# Designing a minibinder against a TusA family sulfurtransferase

The target is a sulfurtransferase of the TusA family.

Target sequence: MNAAVPAASGGGDQTPEEAPEQIAIAACLDLVGTPCPLNFIRTRLALERIPDGAWLQVDLDPGEPLTMVSQGIAADGHGLRQAARNDGSVRLWIRRHGA

Starting binder sequence: SDEFERFMRENGEELRELYRELREIVRRHPDNEEARYHERRMRAMFEGMRAAREDGEFTRRERREFMKTMRSRIERVKDFVRRNR

This is the structural model for those sequences.
């Protein structure tokens, strides 16, 4: 019973791509290395498991993964904010059915 | 027999044939942005198919969504290819 708590992956060297203030994150996904369309499918399924108006954090590869997920999220009517990370990945904050 | 594996085999063959036709359109019309878009999306789909075969954690729900996504992509590319022969 050890590993359930510390999802502090962005705690030490996080740069200006920190989550905006007042975002309460309901769930986190690490999809770096996950190709399309599986990354989008998993994002969409995770959104179904959080309340409307809540936020999902997702880490993705740049390029086609970011493009596909961002376009699909917008088409599904969710809010989206993003920031680049120091390691070249992109962090998304997706608000289920919100702005 | 496994529905997902049969789907992947049958639709993968169709996708590869469409990709060949699409590459021809891109070669003839290198400035066609819609063709370039479809080419990128098909390359992503092939990468996703490879990952799905290697991923032992693919859930029943994920397989169903993957099949829907693949079928939708195939239909969009077929429509594009038909319009641009």
């Amino acid at each position: 019973m050890n590993a359930a708590v510390p999802a502090a992956s962005g705690g030490g060297d996080q740069t200006p791509e920190e989550a905006p203030e007042q975002i309460a994150i309901a769930a986190c996904l690490d999809l770096v290395g996950t190709p399309c369309p599986l990354n989008f499918i998993r994002t969409r399924l995770a959104l179904e498991r959080i309340p409307d108006g809540a936020w999902l954090q997702v880490d993705l590869d740049p390029g086609e993964p970011l493009t596909m997920v961002s376009q699909g999220i917008a088409a599904d009517g969710h809010g989206l904010r993003q920031a680049a990370r120091n390691d070249g990945s992109v962090r998304l904050w997706i608000r289920r059915h919100g702005a | 027999s496994d529905e997902f594996e049969r789907f992947m085999r049958e639709n993968g063959e169709e996708l590869r044939e469409l990709y060949r036709e699409l590459r021809e359109i891109v070669r003839r019309h290198p400035d066609n942005e819609e063709a370039r878009y479809h080419e990128r999306r098909m390359r992503a789909m092939f990468e996703g198919m490879r990952a799905a075969r290697e991923d032992g954690e693919f859930t029943r729900r994920e397989r169903r969504e993957f099949m829907k996504t693949m079928r939708s992509r195939i239909e969009r590319v077929k429509d594009f290819v038909r319009r641009n022969r």

All structures and outcomes here are computed predictions of interface quality, with no experiment behind them.

1. Problem: What do Gly48Lys in helix 2 and Glu65Val in helix 3 do to the starting binder? Solution: The variant comes out far behind in the prediction, with no reliable binding pose. In the parent sequence, Gly48 makes a backbone-to-backbone hydrogen bond with target Cys36, while Glu65 rests on target Ile41 and forms a salt bridge with target Arg44. Lysine may not fit where the backbones meet, and valine cannot keep the bridge.

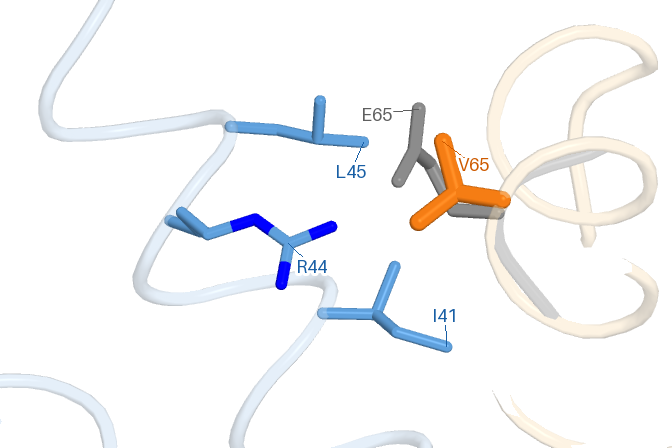
Glu65Val laid onto the parent's pose, with the old side chain gray, the new one orange and target Ile41, Arg44 and Leu45 blue. Here and below, any dashes link polar atoms that lie close in one sampled model; a bond that most other predictions lack is treated as absent in the text.

2. Problem: How do Arg41Gln and Gly48Asp, both in helix 2, fare? Solution: They fall far behind, and the binder cannot be placed with confidence. Arg41 normally lies against target Met68 and hydrogen-bonds to target Gln71. The shorter glutamine may not reach as well, and aspartate adds bulk and charge beside target Cys36.

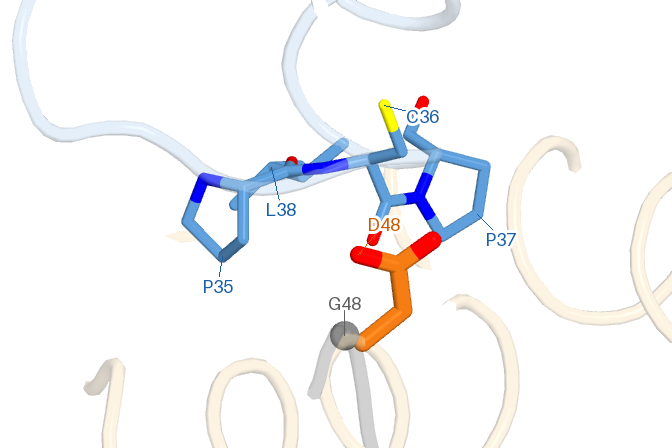
Gly48Asp laid onto the parent's pose, beside target Pro35, Cys36, Pro37 and Leu38.

3. Problem: What happens with Ala51Tyr in helix 2, plus Glu62Phe and Glu65Trp in helix 3? Solution: The prediction puts this variant far behind and finds no dependable pose. In the parent sequence, Ala51 sits against target Pro35, and Glu62 and Glu65 pair with target Arg42 and Arg44. The aromatic rings remove both negative charges and may also crowd the interface.

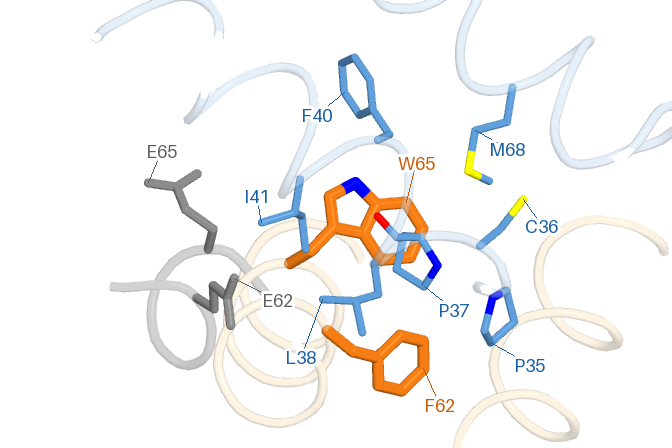
Glu65Trp and Glu62Phe laid onto the parent's pose, near target Pro37, Leu38, Phe40 and Ile41.

4. Problem: Where do Tyr37His, Arg41Ser and Gly48Gln, all in helix 2, leave the design? Solution: It lands far behind, its placement uncertain. Tyr37 only grazes target Gln71, so the likelier causes are losing the reach of Arg41 to target Met68 and Gln71, or adding a side chain at Gly48.

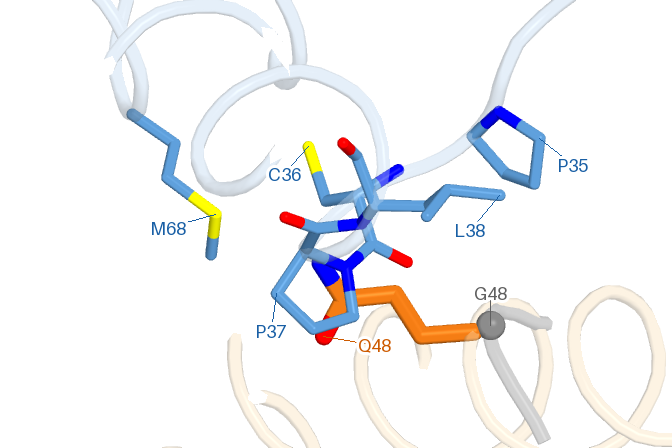
Gly48Gln laid onto the parent's pose, near target Pro35, Cys36, Pro37 and Leu38.

5. Problem: What is the effect of Asp55Leu in the loop between helices 2 and 3, with Arg73Ile in helix 3? Solution: This pair trails far behind and yields no convincing complex. Asp55 forms a salt bridge with target Arg42 that leucine cannot make. Arg73 has no lasting contact with the target, so any effect there may be indirect.

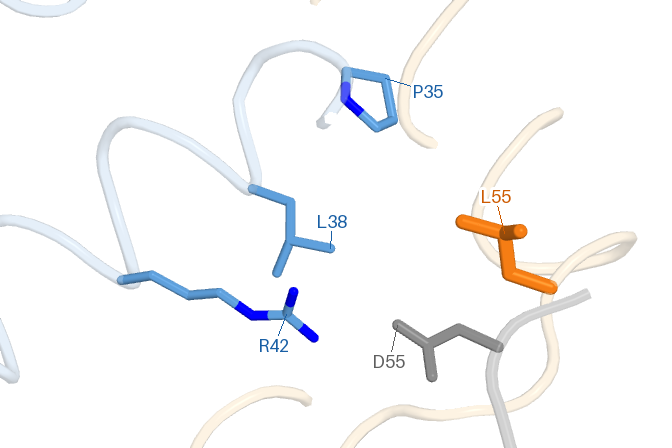
Asp55Leu with target Pro35, Leu38 and Arg42.

6. Problem: How does the binder respond to Asp55Asn in the loop and Glu62Asp in helix 3? Solution: It comes out far behind, without a trustworthy pose. Both original residues form salt bridges with target Arg42, and Glu62 also packs against it. Asparagine drops the charge and aspartate shortens the reach, so two conservative substitutions may together loosen the hold on the same arginine.

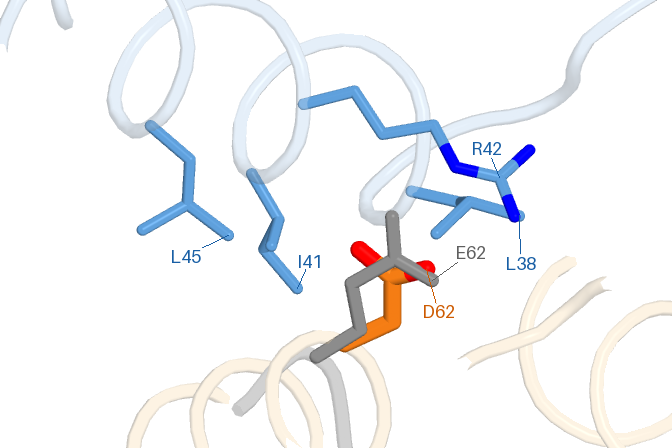
Glu62Asp laid onto the parent's pose, among target Leu38, Ile41, Arg42 and Leu45.

7. Problem: What comes of Tyr37Phe in helix 2 and Phe58Tyr in the loop? Solution: The variant comes out ahead in the prediction and becomes the parent sequence. Position 37 gives up its faint contact with target Gln71, Tyr58 lies on target Leu38 as phenylalanine did, and binder Met45 leaves target Pro37. These contacts do not explain the gain.

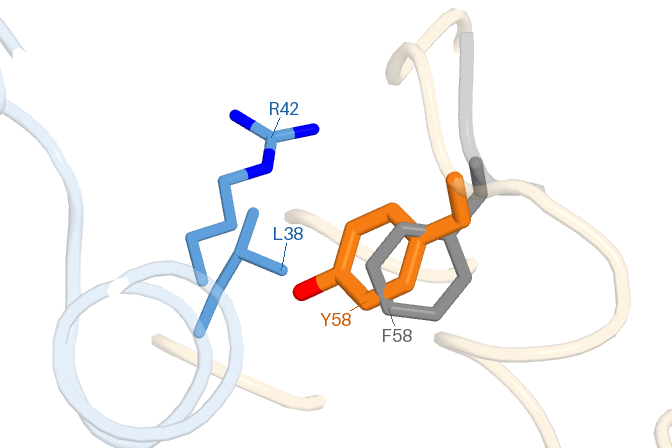
Phe58Tyr beside target Leu38 and Arg42.

8. Problem: How do Glu47Ile in helix 2, Tyr58Trp in the loop and Glu65Asp in helix 3 perform together? Solution: They finish far behind the parent sequence, with no reliable pose. Glu47 has no steady contact to lose at this stage. Tryptophan may be too large for the place Tyr58 fills on target Leu38, or aspartate too short to engage target Ile41 and Arg44.

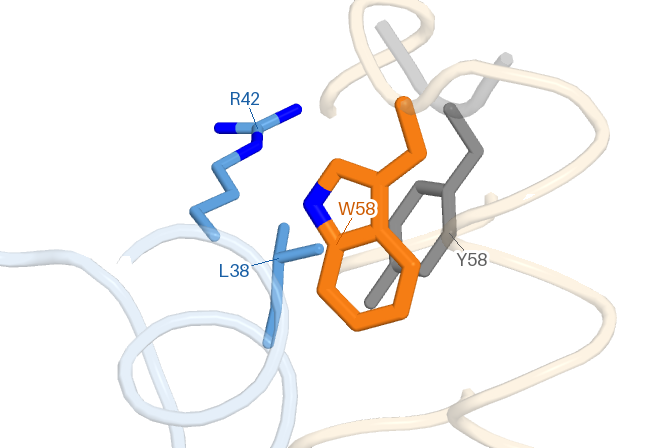
Tyr58Trp laid onto the parent's pose, beside target Leu38 and Arg42.

9. Problem: What follows from Arg40Tyr in helix 2 and Glu57Arg in the loop? Solution: The prediction places the variant behind. Two glancing contacts become firmer: Tyr40 packs against target Glu64, and Arg57 makes a backbone hydrogen bond to target Arg42. The binder also adds packing on target Pro37, Ile41 and Leu45, although its Thr69 leaves that proline. The contacts offer no clear reason for the setback.

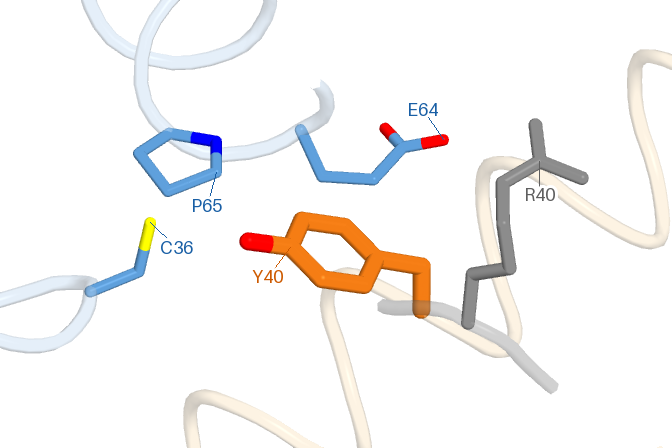
Arg40Tyr with target Cys36, Glu64 and Pro65.

10. Problem: What do Tyr58Ser in the loop and Phe66Leu in helix 3 change? Solution: The design comes out behind. Serine gives up the packing on target Leu38 and only brushes target Arg42, whereas Leu66 still meets target Pro37 and Ile41. The missing ring at position 58 is a plausible cost, even though binder Glu47 and Asp55 regain contacts with target Pro35 and Arg42.

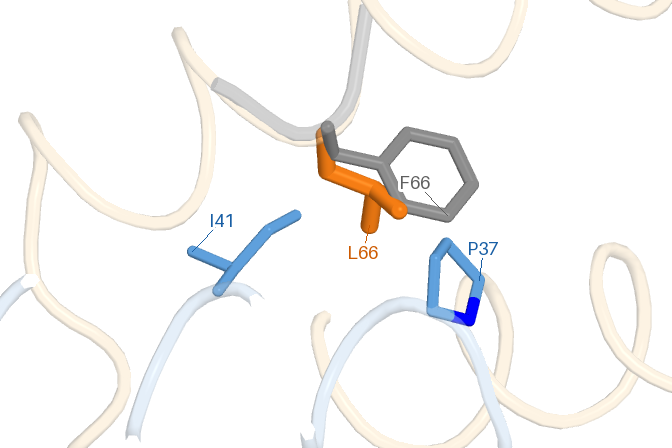
Phe66Leu against target Pro37 and Ile41.

11. Problem: How does a variant with Glu47Val in helix 2, plus Arg61Glu and Ser72Glu in helix 3, compare? Solution: It comes out far ahead in the prediction, and all three substitutions enter the parent sequence. Two previously idle positions engage: Val47 packs against target Pro37, and Glu72 forms a salt bridge with target Arg44, despite the like charge of target Asp76 nearby. Position 61 stays on target Leu45 but trades its salt bridge with target Glu48 for one with target Arg49. The pose also shifts, bringing binder Arg40 onto target Met68 and Gln71, giving binder Arg41 a hydrogen bond to that methionine's backbone, and taking binder Thr69 off target Pro37. Any of these changes could contribute.

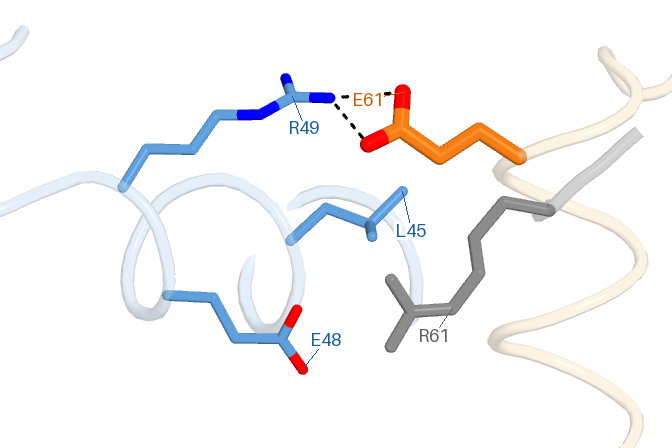
Arg61Glu with target Leu45, Glu48 and Arg49.

12. Problem: What about Arg41Leu and Gly48Met in helix 2, with Glu61Phe in helix 3? Solution: This combination drops far behind and has no dependable pose. Leucine cannot make the hydrogen bond from Arg41 to the backbone of target Met68, and phenylalanine cannot pair with the charge of target Arg49. Gly48 now only skims target Pro37, but there may still be little room for methionine.

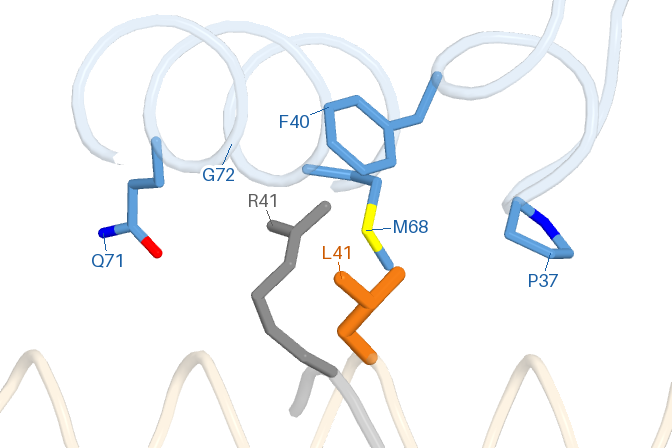
Arg41Leu near target Pro37, Phe40, Met68 and Gln71.

13. Problem: Where do Arg40Met in helix 2 and Phe66Gln in helix 3 take the binder? Solution: It ends up far behind. Met40 keeps the arginine's contact with target Thr67 but loses target Met68 and Gln71. Polar Gln66 hardly reaches target Pro37 and Ile41, which the ring covered, and binder Glu62 stops packing on target Leu38 and Arg42. These losses probably outweigh a new salt bridge from binder Arg43 to target Glu64.

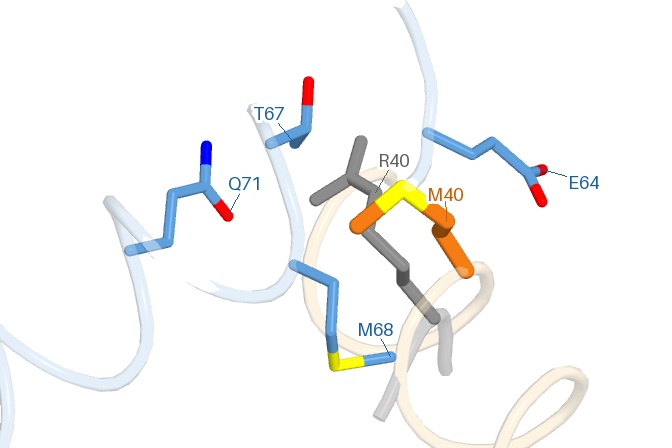
Arg40Met with target Glu64, Thr67, Met68 and Gln71.

14. Problem: What results from Arg40Phe in helix 2 and Glu65Met in helix 3? Solution: The variant moves ahead in the prediction and takes over as the parent sequence. Binder Phe40 loses the arginine's hydrogen bond but spreads across target Glu64, Thr67, Met68 and Gln71. Met65 gives up the salt bridge to target Arg44 while packing along target Ile41, Arg44, Leu45 and Glu48. Being neutral, it probably relieves repulsion from target Glu48, which now pairs with binder Arg64 in place of binder Lys68. Either substitution, or both, may supply the gain.

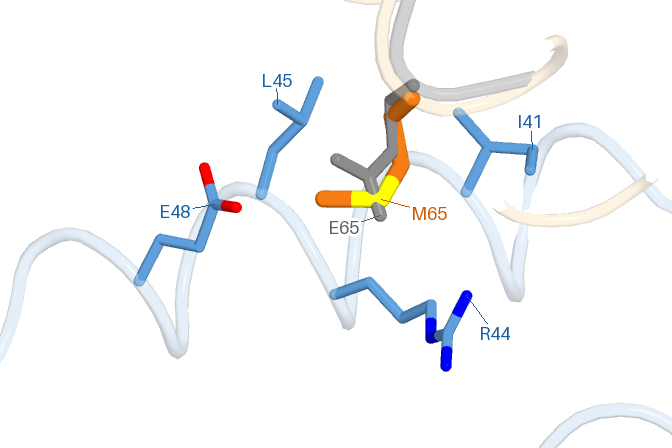
Glu65Met among target Ile41, Arg44, Leu45 and Glu48.

15. Problem: How do Arg41Trp in helix 2 and Tyr58Ile in the loop turn out? Solution: They leave the design behind the parent sequence. Trp41 packs against target Pro37, Phe40 and Met68 but forfeits the hydrogen bonds to target Met68 and Gln71. Ile58 scarcely meets target Leu38, and binder Ala44 and Met45 lose their packing. The new hydrophobic contacts apparently do not make up the difference.

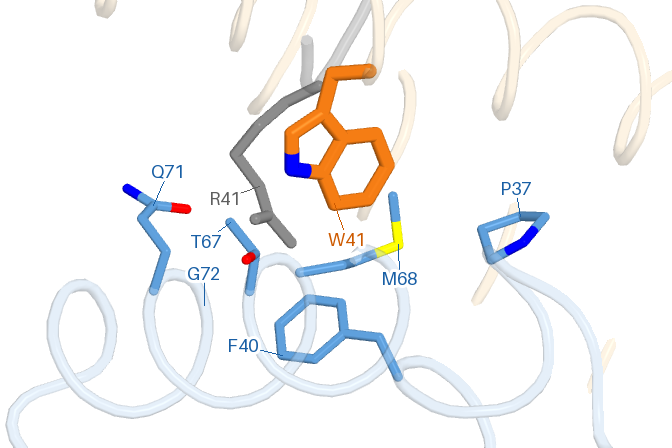
Arg41Trp near target Pro37, Phe40, Met68 and Gln71.

16. Problem: What do Phe40Ala in helix 2 and Glu72Asp in helix 3 do to the binder? Solution: It comes out behind in the prediction. Asp72 keeps both the salt bridge to target Arg44 and the proximity to target Asp76. Alanine reduces the ring's broad footprint to a light touch on target Met68, and binder Arg41 loses its hydrogen bond to target Gln71. The lost ring seems the likelier cause, and new contacts from binder Arg76 to target Ala75 do not compensate.

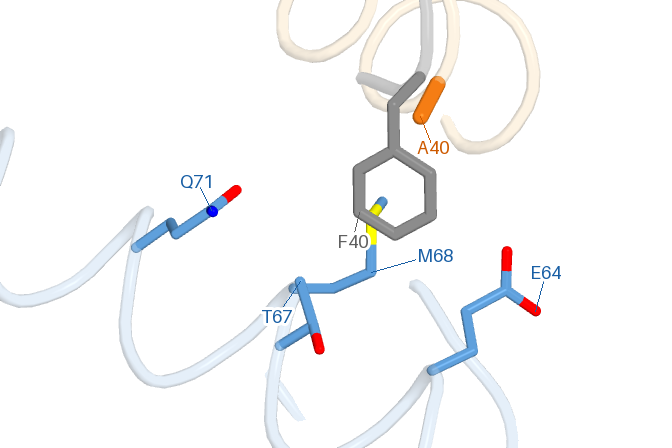
Phe40Ala with target Glu64, Thr67, Met68 and Gln71.

17. Problem: How does the design fare with Glu62Asp and Met65Trp, both in helix 3? Solution: It falls far behind, and no convincing pose emerges. In the parent sequence, Glu62 fits among target Leu38, Ile41, Arg42 and Leu45 and forms a salt bridge with the arginine. Aspartate may fall short there, while rigid tryptophan may not follow the surface around target Ile41 and Arg44 as flexible methionine does.

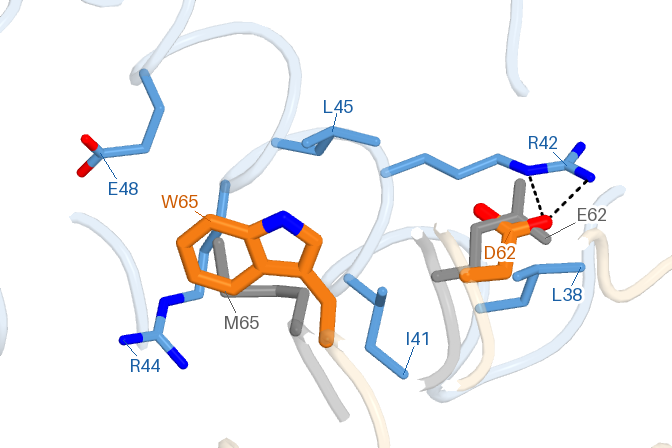
Glu62Asp and Met65Trp laid onto the parent's pose, near target Leu38, Ile41, Arg42, Arg44, Leu45 and Glu48.

The best design overall is variant 14, which comes out far ahead of the start and has a confidently predicted interface. It carries Tyr37Phe, Arg40Phe, Glu47Val, Phe58Tyr, Arg61Glu, Glu65Met and Ser72Glu.

Final binder sequence: SDEFERFMRENGEELRELYRELREIVRRHPDNEEARFHEFRMRAMFVGMRAAREDGEYTREERRMFMKTMRERIERVKDFVRRNR

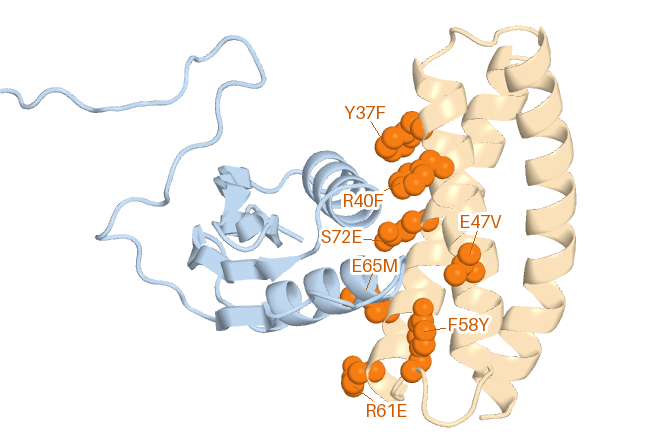
The whole final complex, with the target pale blue, the binder pale orange and the side chains that differ from the start as orange spheres.

Against this target, the predictions favor nonpolar packing bordered by well-matched charges. On binder helix 2, that means phenylalanine at 40 over target Thr67 and Met68, arginine at 41 for hydrogen bonds to target Met68 and Gln71, and nonpolar residues at 45 and 47 against target Pro37. In the loop, they favor a ring the size of tyrosine at 58 on target Leu38. On helix 3, they favor glutamate at 61 along target Leu45, glutamates at 62 and 72 facing target Arg42 and Arg44, and flexible methionine at 65 with phenylalanine at 66 around target Ile41.

The predictions disfavor variants that replace binder Gly48 or Arg41, shorten Glu62, remove the charge of Asp55, put tryptophan at 65 or a polar residue at 66, or strip the rings from 40 and 58. Because every variant combines substitutions, these preferences are inferred from patterns, and none is established for a single position alone.